Interviewer: A valine on one strand of the target offers its backbone for hydrogen bonding, beside a largely helical surface. The target is a plasmid stabilization protein from Roseateles, and the binder is a nanobody.

Target sequence: MKVCLHVEAQSDLLSIRKYIAARNQRRASSFVRELLDKIEGLAQMGDSFPVIARYARSGLRRRIHGNYQIIYRVFEEENTVDVLYVLHTSRDNVAFLAAWE

Starting nanobody: QVQLVESGGGVVQPGRSLRLSCAASGFTFINFYDGWYRQAPGKQRELVASISSSDGTTNYADSVKGRFTISRDNSKNTMYLQMNSLKPEDTAVYYCAKSVIPLSDTDADYWGQGTQVTVSS

A model of the two together, with the target as the first chain:
Amino acid sequence: MKVCLHVEAQSDLLSIRKYIAARNQRRASSFVRELLDKIEGLAQMGDSFPVIARYARSGLRRRIHGNYQIIYRVFEEENTVDVLYVLHTSRDNVAFLAAWE
Amino acid sequence: QVQLVESGGGVVQPGRSLRLSCAASGFTFINFYDGWYRQAPGKQRELVASISSSDGTTNYADSVKGRFTISRDNSKNTMYLQMNSLKPEDTAVYYCAKSVIPLSDTDADYWGQGTQVTVSS
């Protein structure tokens, strides 16, 4: 299975790198690498993490790493894991993800 | 486990050509950027050339435009840097890189080990 990192998720990762780099450049690079390793691992374990109950019709799942959640879905017909967002876990996502209800 | 392995470096005379290769394994992303960086002794690492997986858009540092060409063979999971009209100023360790975030002038997500290119008379 291949990983499709949507443009929104790419933008999220860039923002996370910039945010951490303002305080610690070396940690920004290593933390983004940790997130990418977790994202790439979904190619083999996409079904291993919980479906988000509110977005179950869309099949959205999340994987937690540190203070961030990787929002993704398995797209069986394309044989891909589609990573849609990488969000801070404290963020209220109800309004943000309303389109996926 | 992403691995990038460079090859094709060496010692050449000015005006000659080299072709660098970078074989990738363990990389499962379908949207990414390929790049070649170089670092000369005492200098900061710099982005030399990049190519986008999505539309094939390429970018080059001004110092190599018209002389260097980046390309990719998707069937072999390999990218290349064709370096023509080499100058002593091109002497550096060349690194291939892959990134899922747009490449910066100095940073990428995954790196090869580097291959030495020396241009001397």

How do they meet?

Designer: Every structure and binding effect here is computed rather than measured. Numbering is sequential, without an antibody scheme. In the binder's CDR1, T28 and I30 pair their backbones with that valine, target V3. CDR3 lies across the target's helices, around L13, L14, R17 and L36.

Interviewer: Taking the binder substitutions in order, what does I30R do in CDR1?

Designer: It ranks worse than the start. Arginine keeps the backbone bond to target V3 but loses isoleucine's packing against target K2 and C4. A positive charge probably also makes a poor neighbour for that lysine.

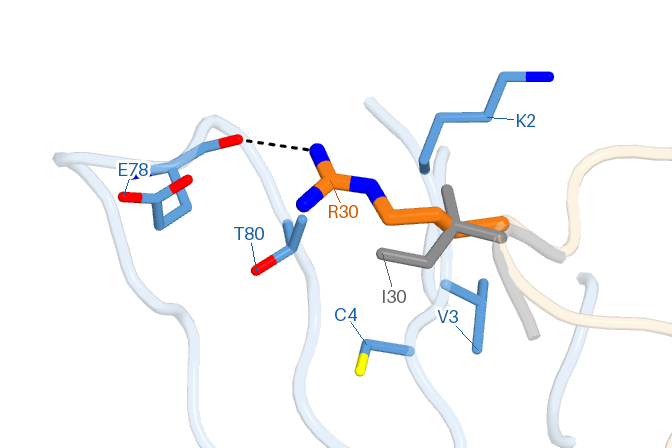
I30R near target K2, V3 and C4, with the old side chain gray, the new one orange and target residues blue. Dashes in these pictures mark polar contacts in a single prediction; the text follows the consensus of the predictions, so the two can differ.

Interviewer: And F29E, next door?

Designer: That is expected to reduce affinity sharply. Phenylalanine rests against target V3, I39 and E40, whereas the glutamate design has no reliable predicted placement. Putting an acid among nonpolar side chains and beside another acid is likely costly.

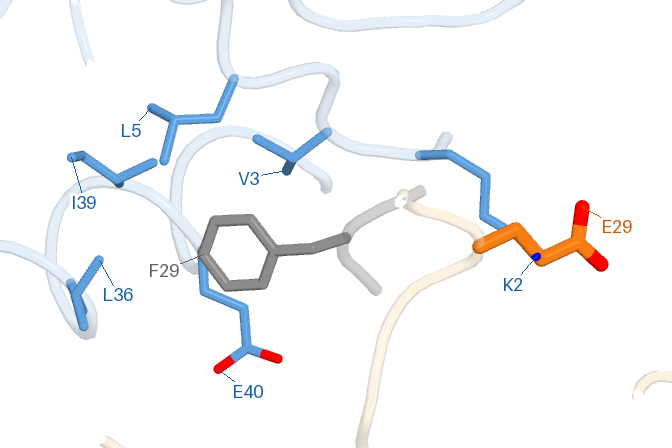
F29E overlaid on the earlier pose, with target V3, L5, I39 and E40.

Interviewer: What about I101G in CDR3?

Designer: It ranks far worse, so the start remains the working design. Isoleucine covers target L13 and L14; with glycine, the binding arrangement becomes uncertain. Removing the side chain presumably uncovers those leucines and loosens the loop.

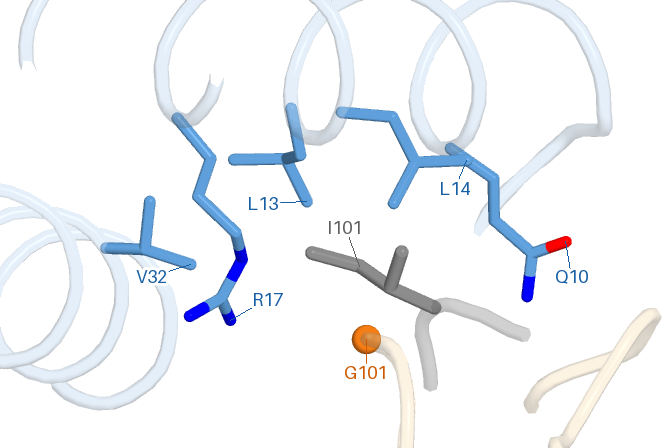
I101G with target L13, L14 and R17.

Interviewer: How does T28H fare in CDR1?

Designer: It ranks better and becomes the working design. Histidine retains threonine's backbone pairing with target V3, adds side-chain and backbone hydrogen bonds to target E40, and leans on E40 and A43. Linking strand and helix seems to outweigh a lost backbone bond from binder D109 to target R33.

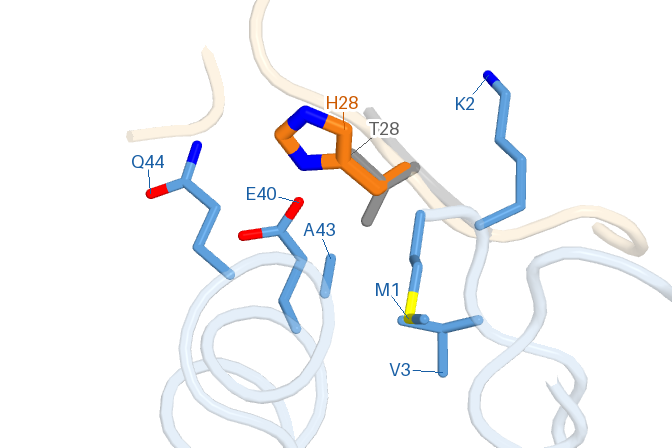
T28H with target V3, E40, A43 and Q44.

Interviewer: What happens with H28T+I30S?

Designer: The pair ranks worse. Threonine gives up histidine's contacts with target E40 and A43. Serine trades packing against target K2, V3 and C4 for another hydrogen bond to V3. New bonds from binder N31 and V100 to target L5 and Q10 apparently cannot compensate, though either substitution could be responsible.

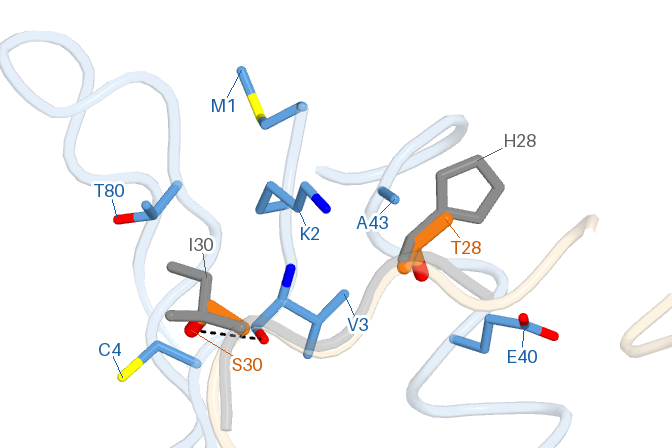
H28T+I30S with target K2, V3, C4, E40 and A43.

Interviewer: And Y33N, further along CDR1?

Designer: It is expected to reduce affinity, so tyrosine stays. Tyrosine only grazes target Q10, and asparagine makes no lasting contact. Binder I30 also loses its packing against target V3, which suggests an indirect effect on the loop.

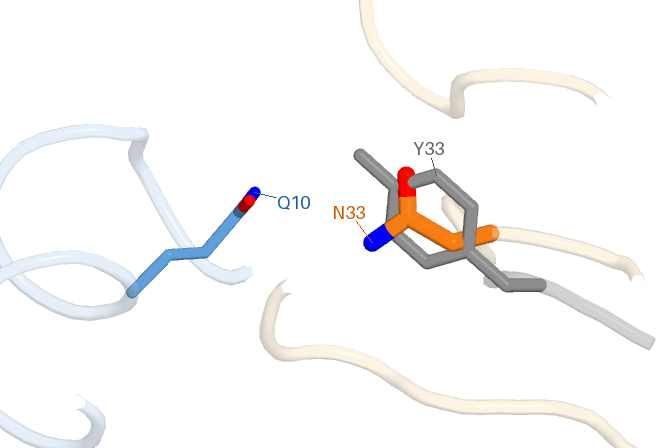
Y33N with target Q10.

Interviewer: What comes of F29M+Y33Q?

Designer: Together they rank better, and both join H28 in the working design. Like phenylalanine, methionine fits against target V3, L5, I39 and E40, and its backbone now bonds to E40. Glutamine loses the faint touch on target Q10, and binder I30 stops packing against target V3. A flexible nonpolar side chain may let the loop settle, but neither substitution is assessed alone.

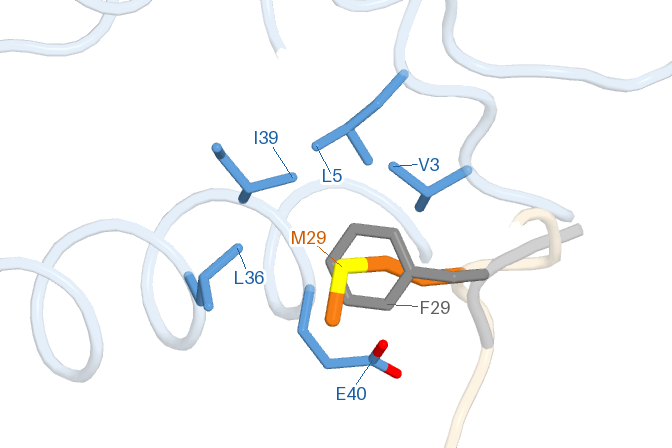
F29M with target V3, L5, I39 and E40.

Interviewer: What does H28T do in that background?

Designer: It ranks far worse. Threonine still bonds to target V3 and E40 and touches A43, and binder N31 gains contact with target L5. However, target E40 loses its packing with both the histidine and binder framework residue V2. That may contribute, but the contacts hardly explain so large a drop.

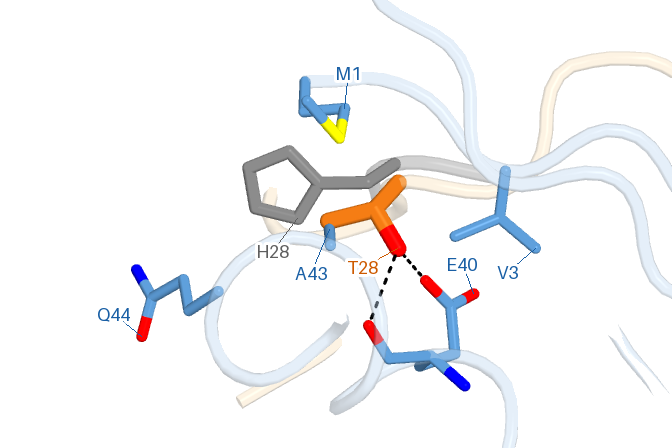
H28T with target V3, E40 and A43.

Interviewer: How about D107N in CDR3?

Designer: The ranking is essentially unchanged, and aspartate stays. It only brushes target R17 and S29 here, while asparagine hydrogen-bonds to S29. Binder V100 also gains packing with target Q10, and binder Y110 a bond to target D37. Extra contacts need not raise predicted affinity.

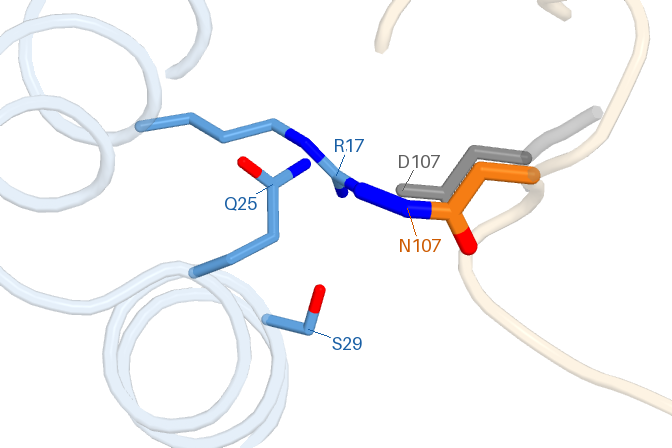
D107N with target R17, Q25 and S29.

Interviewer: And F27K in CDR1?

Designer: This substitution is expected to reduce affinity greatly. Phenylalanine scarcely reaches target E40, yet the lysine design finds no dependable orientation. Direct contacts don't explain that; the ring may support the shape of CDR1.

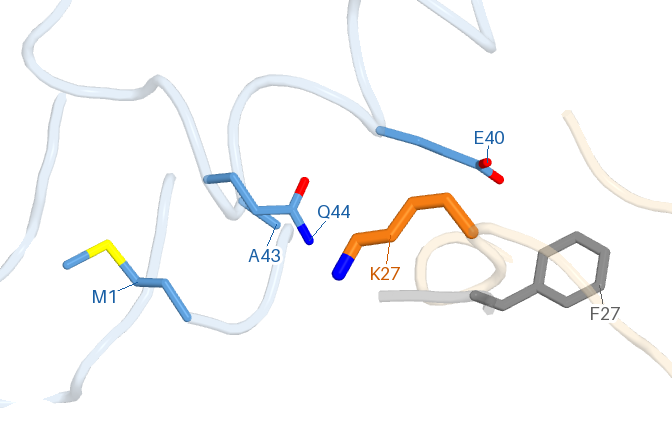
F27K with target M1, E40, A43 and Q44.

Interviewer: Where does H28W+N31A land?

Designer: It ranks far worse. Histidine engages target V3, E40 and A43, and asparagine skims target C4, L5 and Q10. With both replaced, no trustworthy complex emerges. Tryptophan may be too bulky between strand and helix, but the alanine could matter too.

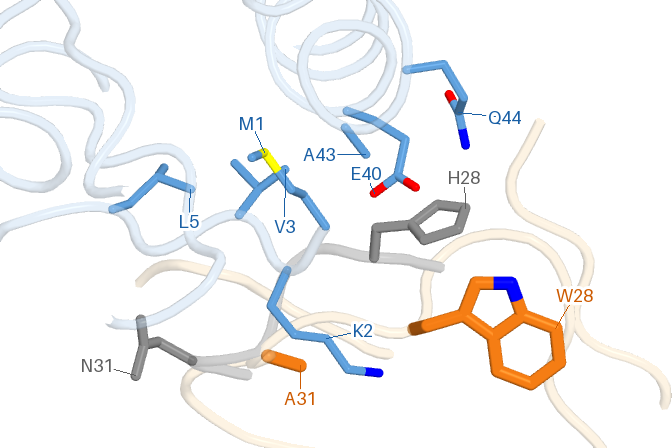
H28W+N31A overlaid on the earlier pose, with target V3, L5, E40 and A43.

Interviewer: What about H28M+Y110E, spanning CDR1 and CDR3?

Designer: This design also ranks far worse, and its placement is unresolved. It removes the histidine that bonds to target E40 and the tyrosine lying against target R33 and L36. Methionine cannot donate that side-chain bond, and glutamate offers little nonpolar surface, so either could be at fault.

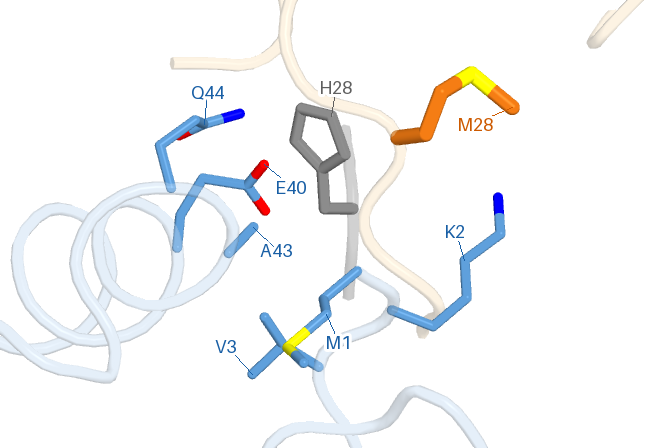
H28M overlaid on the earlier pose, with target V3, E40 and A43.

Interviewer: What does F32Y do in CDR1?

Designer: It is expected to enhance affinity and enters the working design. Phenylalanine has no persistent target contact, whereas tyrosine lies against target E40 and hydrogen-bonds to it, plausibly through the added hydroxyl. Binder H28 gives up its own side-chain bond and packing there. Meanwhile, binder N31 gains packing with target L5, and binder Y110 bonds to the side chain and backbone of target D37.

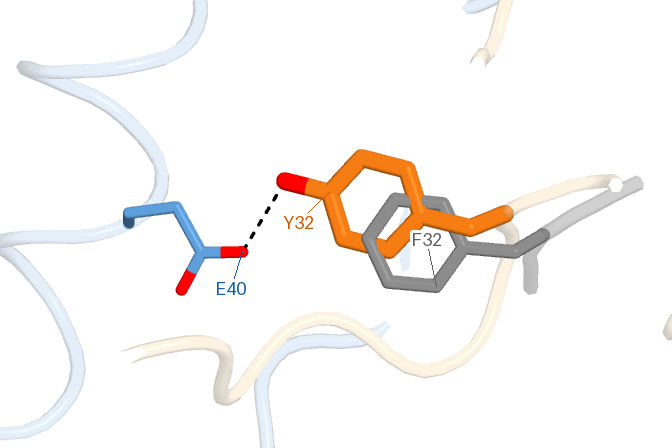
F32Y with target E40.

Interviewer: With that tyrosine present, how does H28T compare?

Designer: It ranks worse, so histidine remains. Both residues pair with target V3, touch A43 and bond to E40 through their backbone. Threonine adds bonds to target E40 but lacks the one histidine now makes to target Q44. Histidine's advantage across backgrounds suggests that its reach and shape matter more than any particular bond.

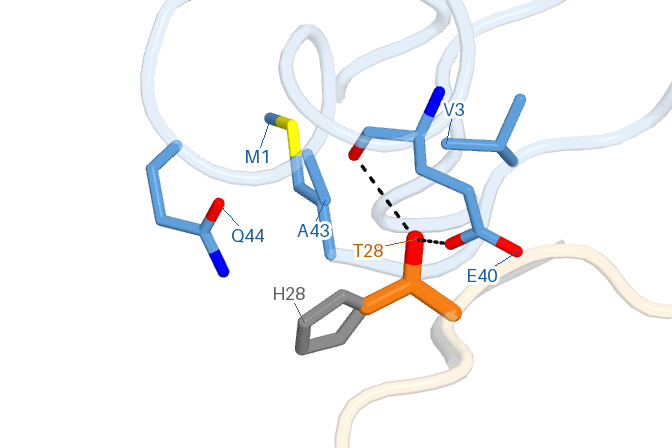
H28T with target V3, E40, A43 and Q44.

Interviewer: And N31M+V100W, in CDR1 and CDR3?

Designer: The combination ranks far worse. Methionine loses asparagine's packing with target L5 and its bond to that residue's backbone. Tryptophan keeps valine's contacts with target L5 and L36 and adds Q10 and L13. Binder H28 regains packing with target E40, but binder Y32 loses E40 and binder I30 loses target K2. Either substitution might be unsettling CDR1.

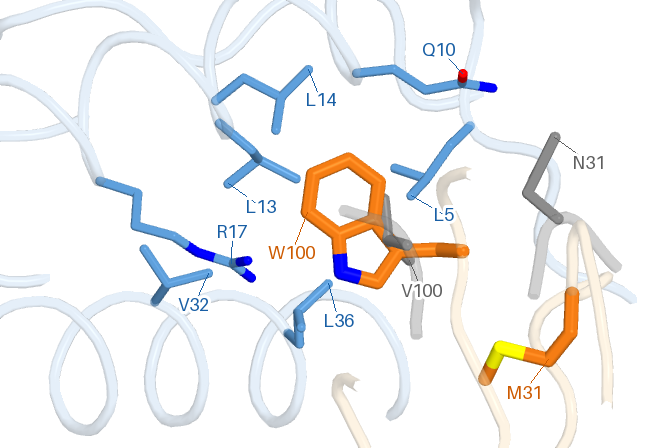
N31M+V100W with target L5, Q10, L13 and L36.

Interviewer: What about S104G in CDR3?

Designer: It ranks about level, and serine is kept. Neither residue contacts the target consistently, which may explain the tolerance.

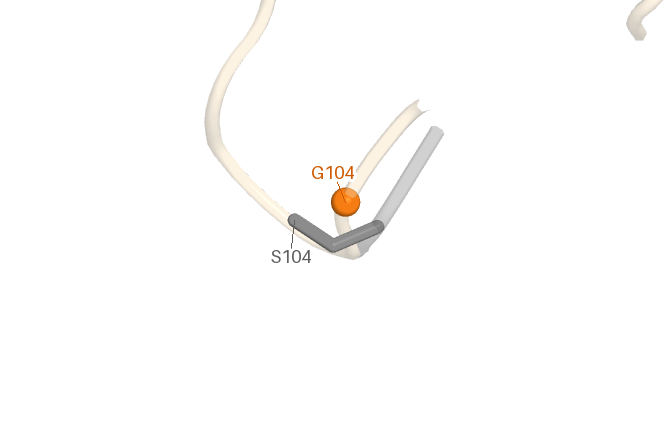
S104G, with no target residue close enough to be drawn.

Interviewer: Which design is best overall?

Designer: The one carrying T28H+F29M+F32Y+Y33Q. It ranks far better than the start, and its interface is predicted with confidence.

Final nanobody: QVQLVESGGGVVQPGRSLRLSCAASGFHMINYQDGWYRQAPGKQRELVASISSSDGTTNYADSVKGRFTISRDNSKNTMYLQMNSLKPEDTAVYYCAKSVIPLSDTDADYWGQGTQVTVSS

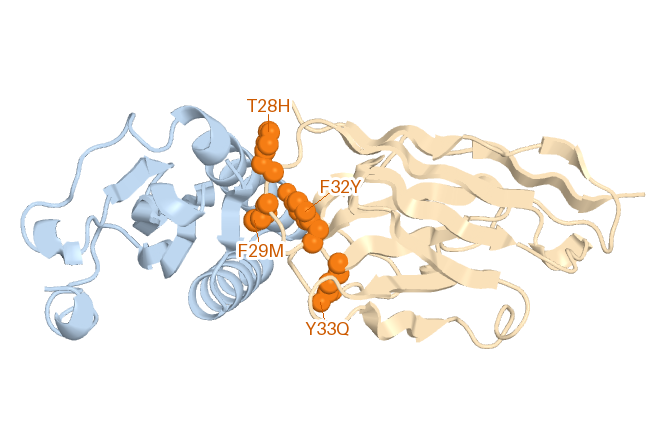
The final complex, with the target pale blue, the binder pale orange and side chains that differ from the start as orange spheres.

Interviewer: So what does this target want from a binder?

Designer: The predictions favor a CDR1 that pairs its backbone with target V3 and surrounds target E40. On the binder, that means histidine at 28, nonpolar side chains such as methionine at 29 and isoleucine at 30, and tyrosine at 32, with N31 bonding to the backbone of target L5.

In CDR3, they favor nonpolar cover for the target's leucines, supplied by binder V100, I101 and Y110. Polar contacts border that patch: binder D107 forms a salt bridge with target R17, while binder D109 and Y110 bond to target R33 and D37 respectively. Asparagine at 107 and glycine at 104 are tolerated without gain.

They disfavor lysine at binder position 27, threonine at 28, glutamate at 29, arginine at 30, asparagine at 33 and glycine at 101. Tryptophan at 28 or 100 and glutamate at 110 also look risky, though that evidence comes only from paired substitutions.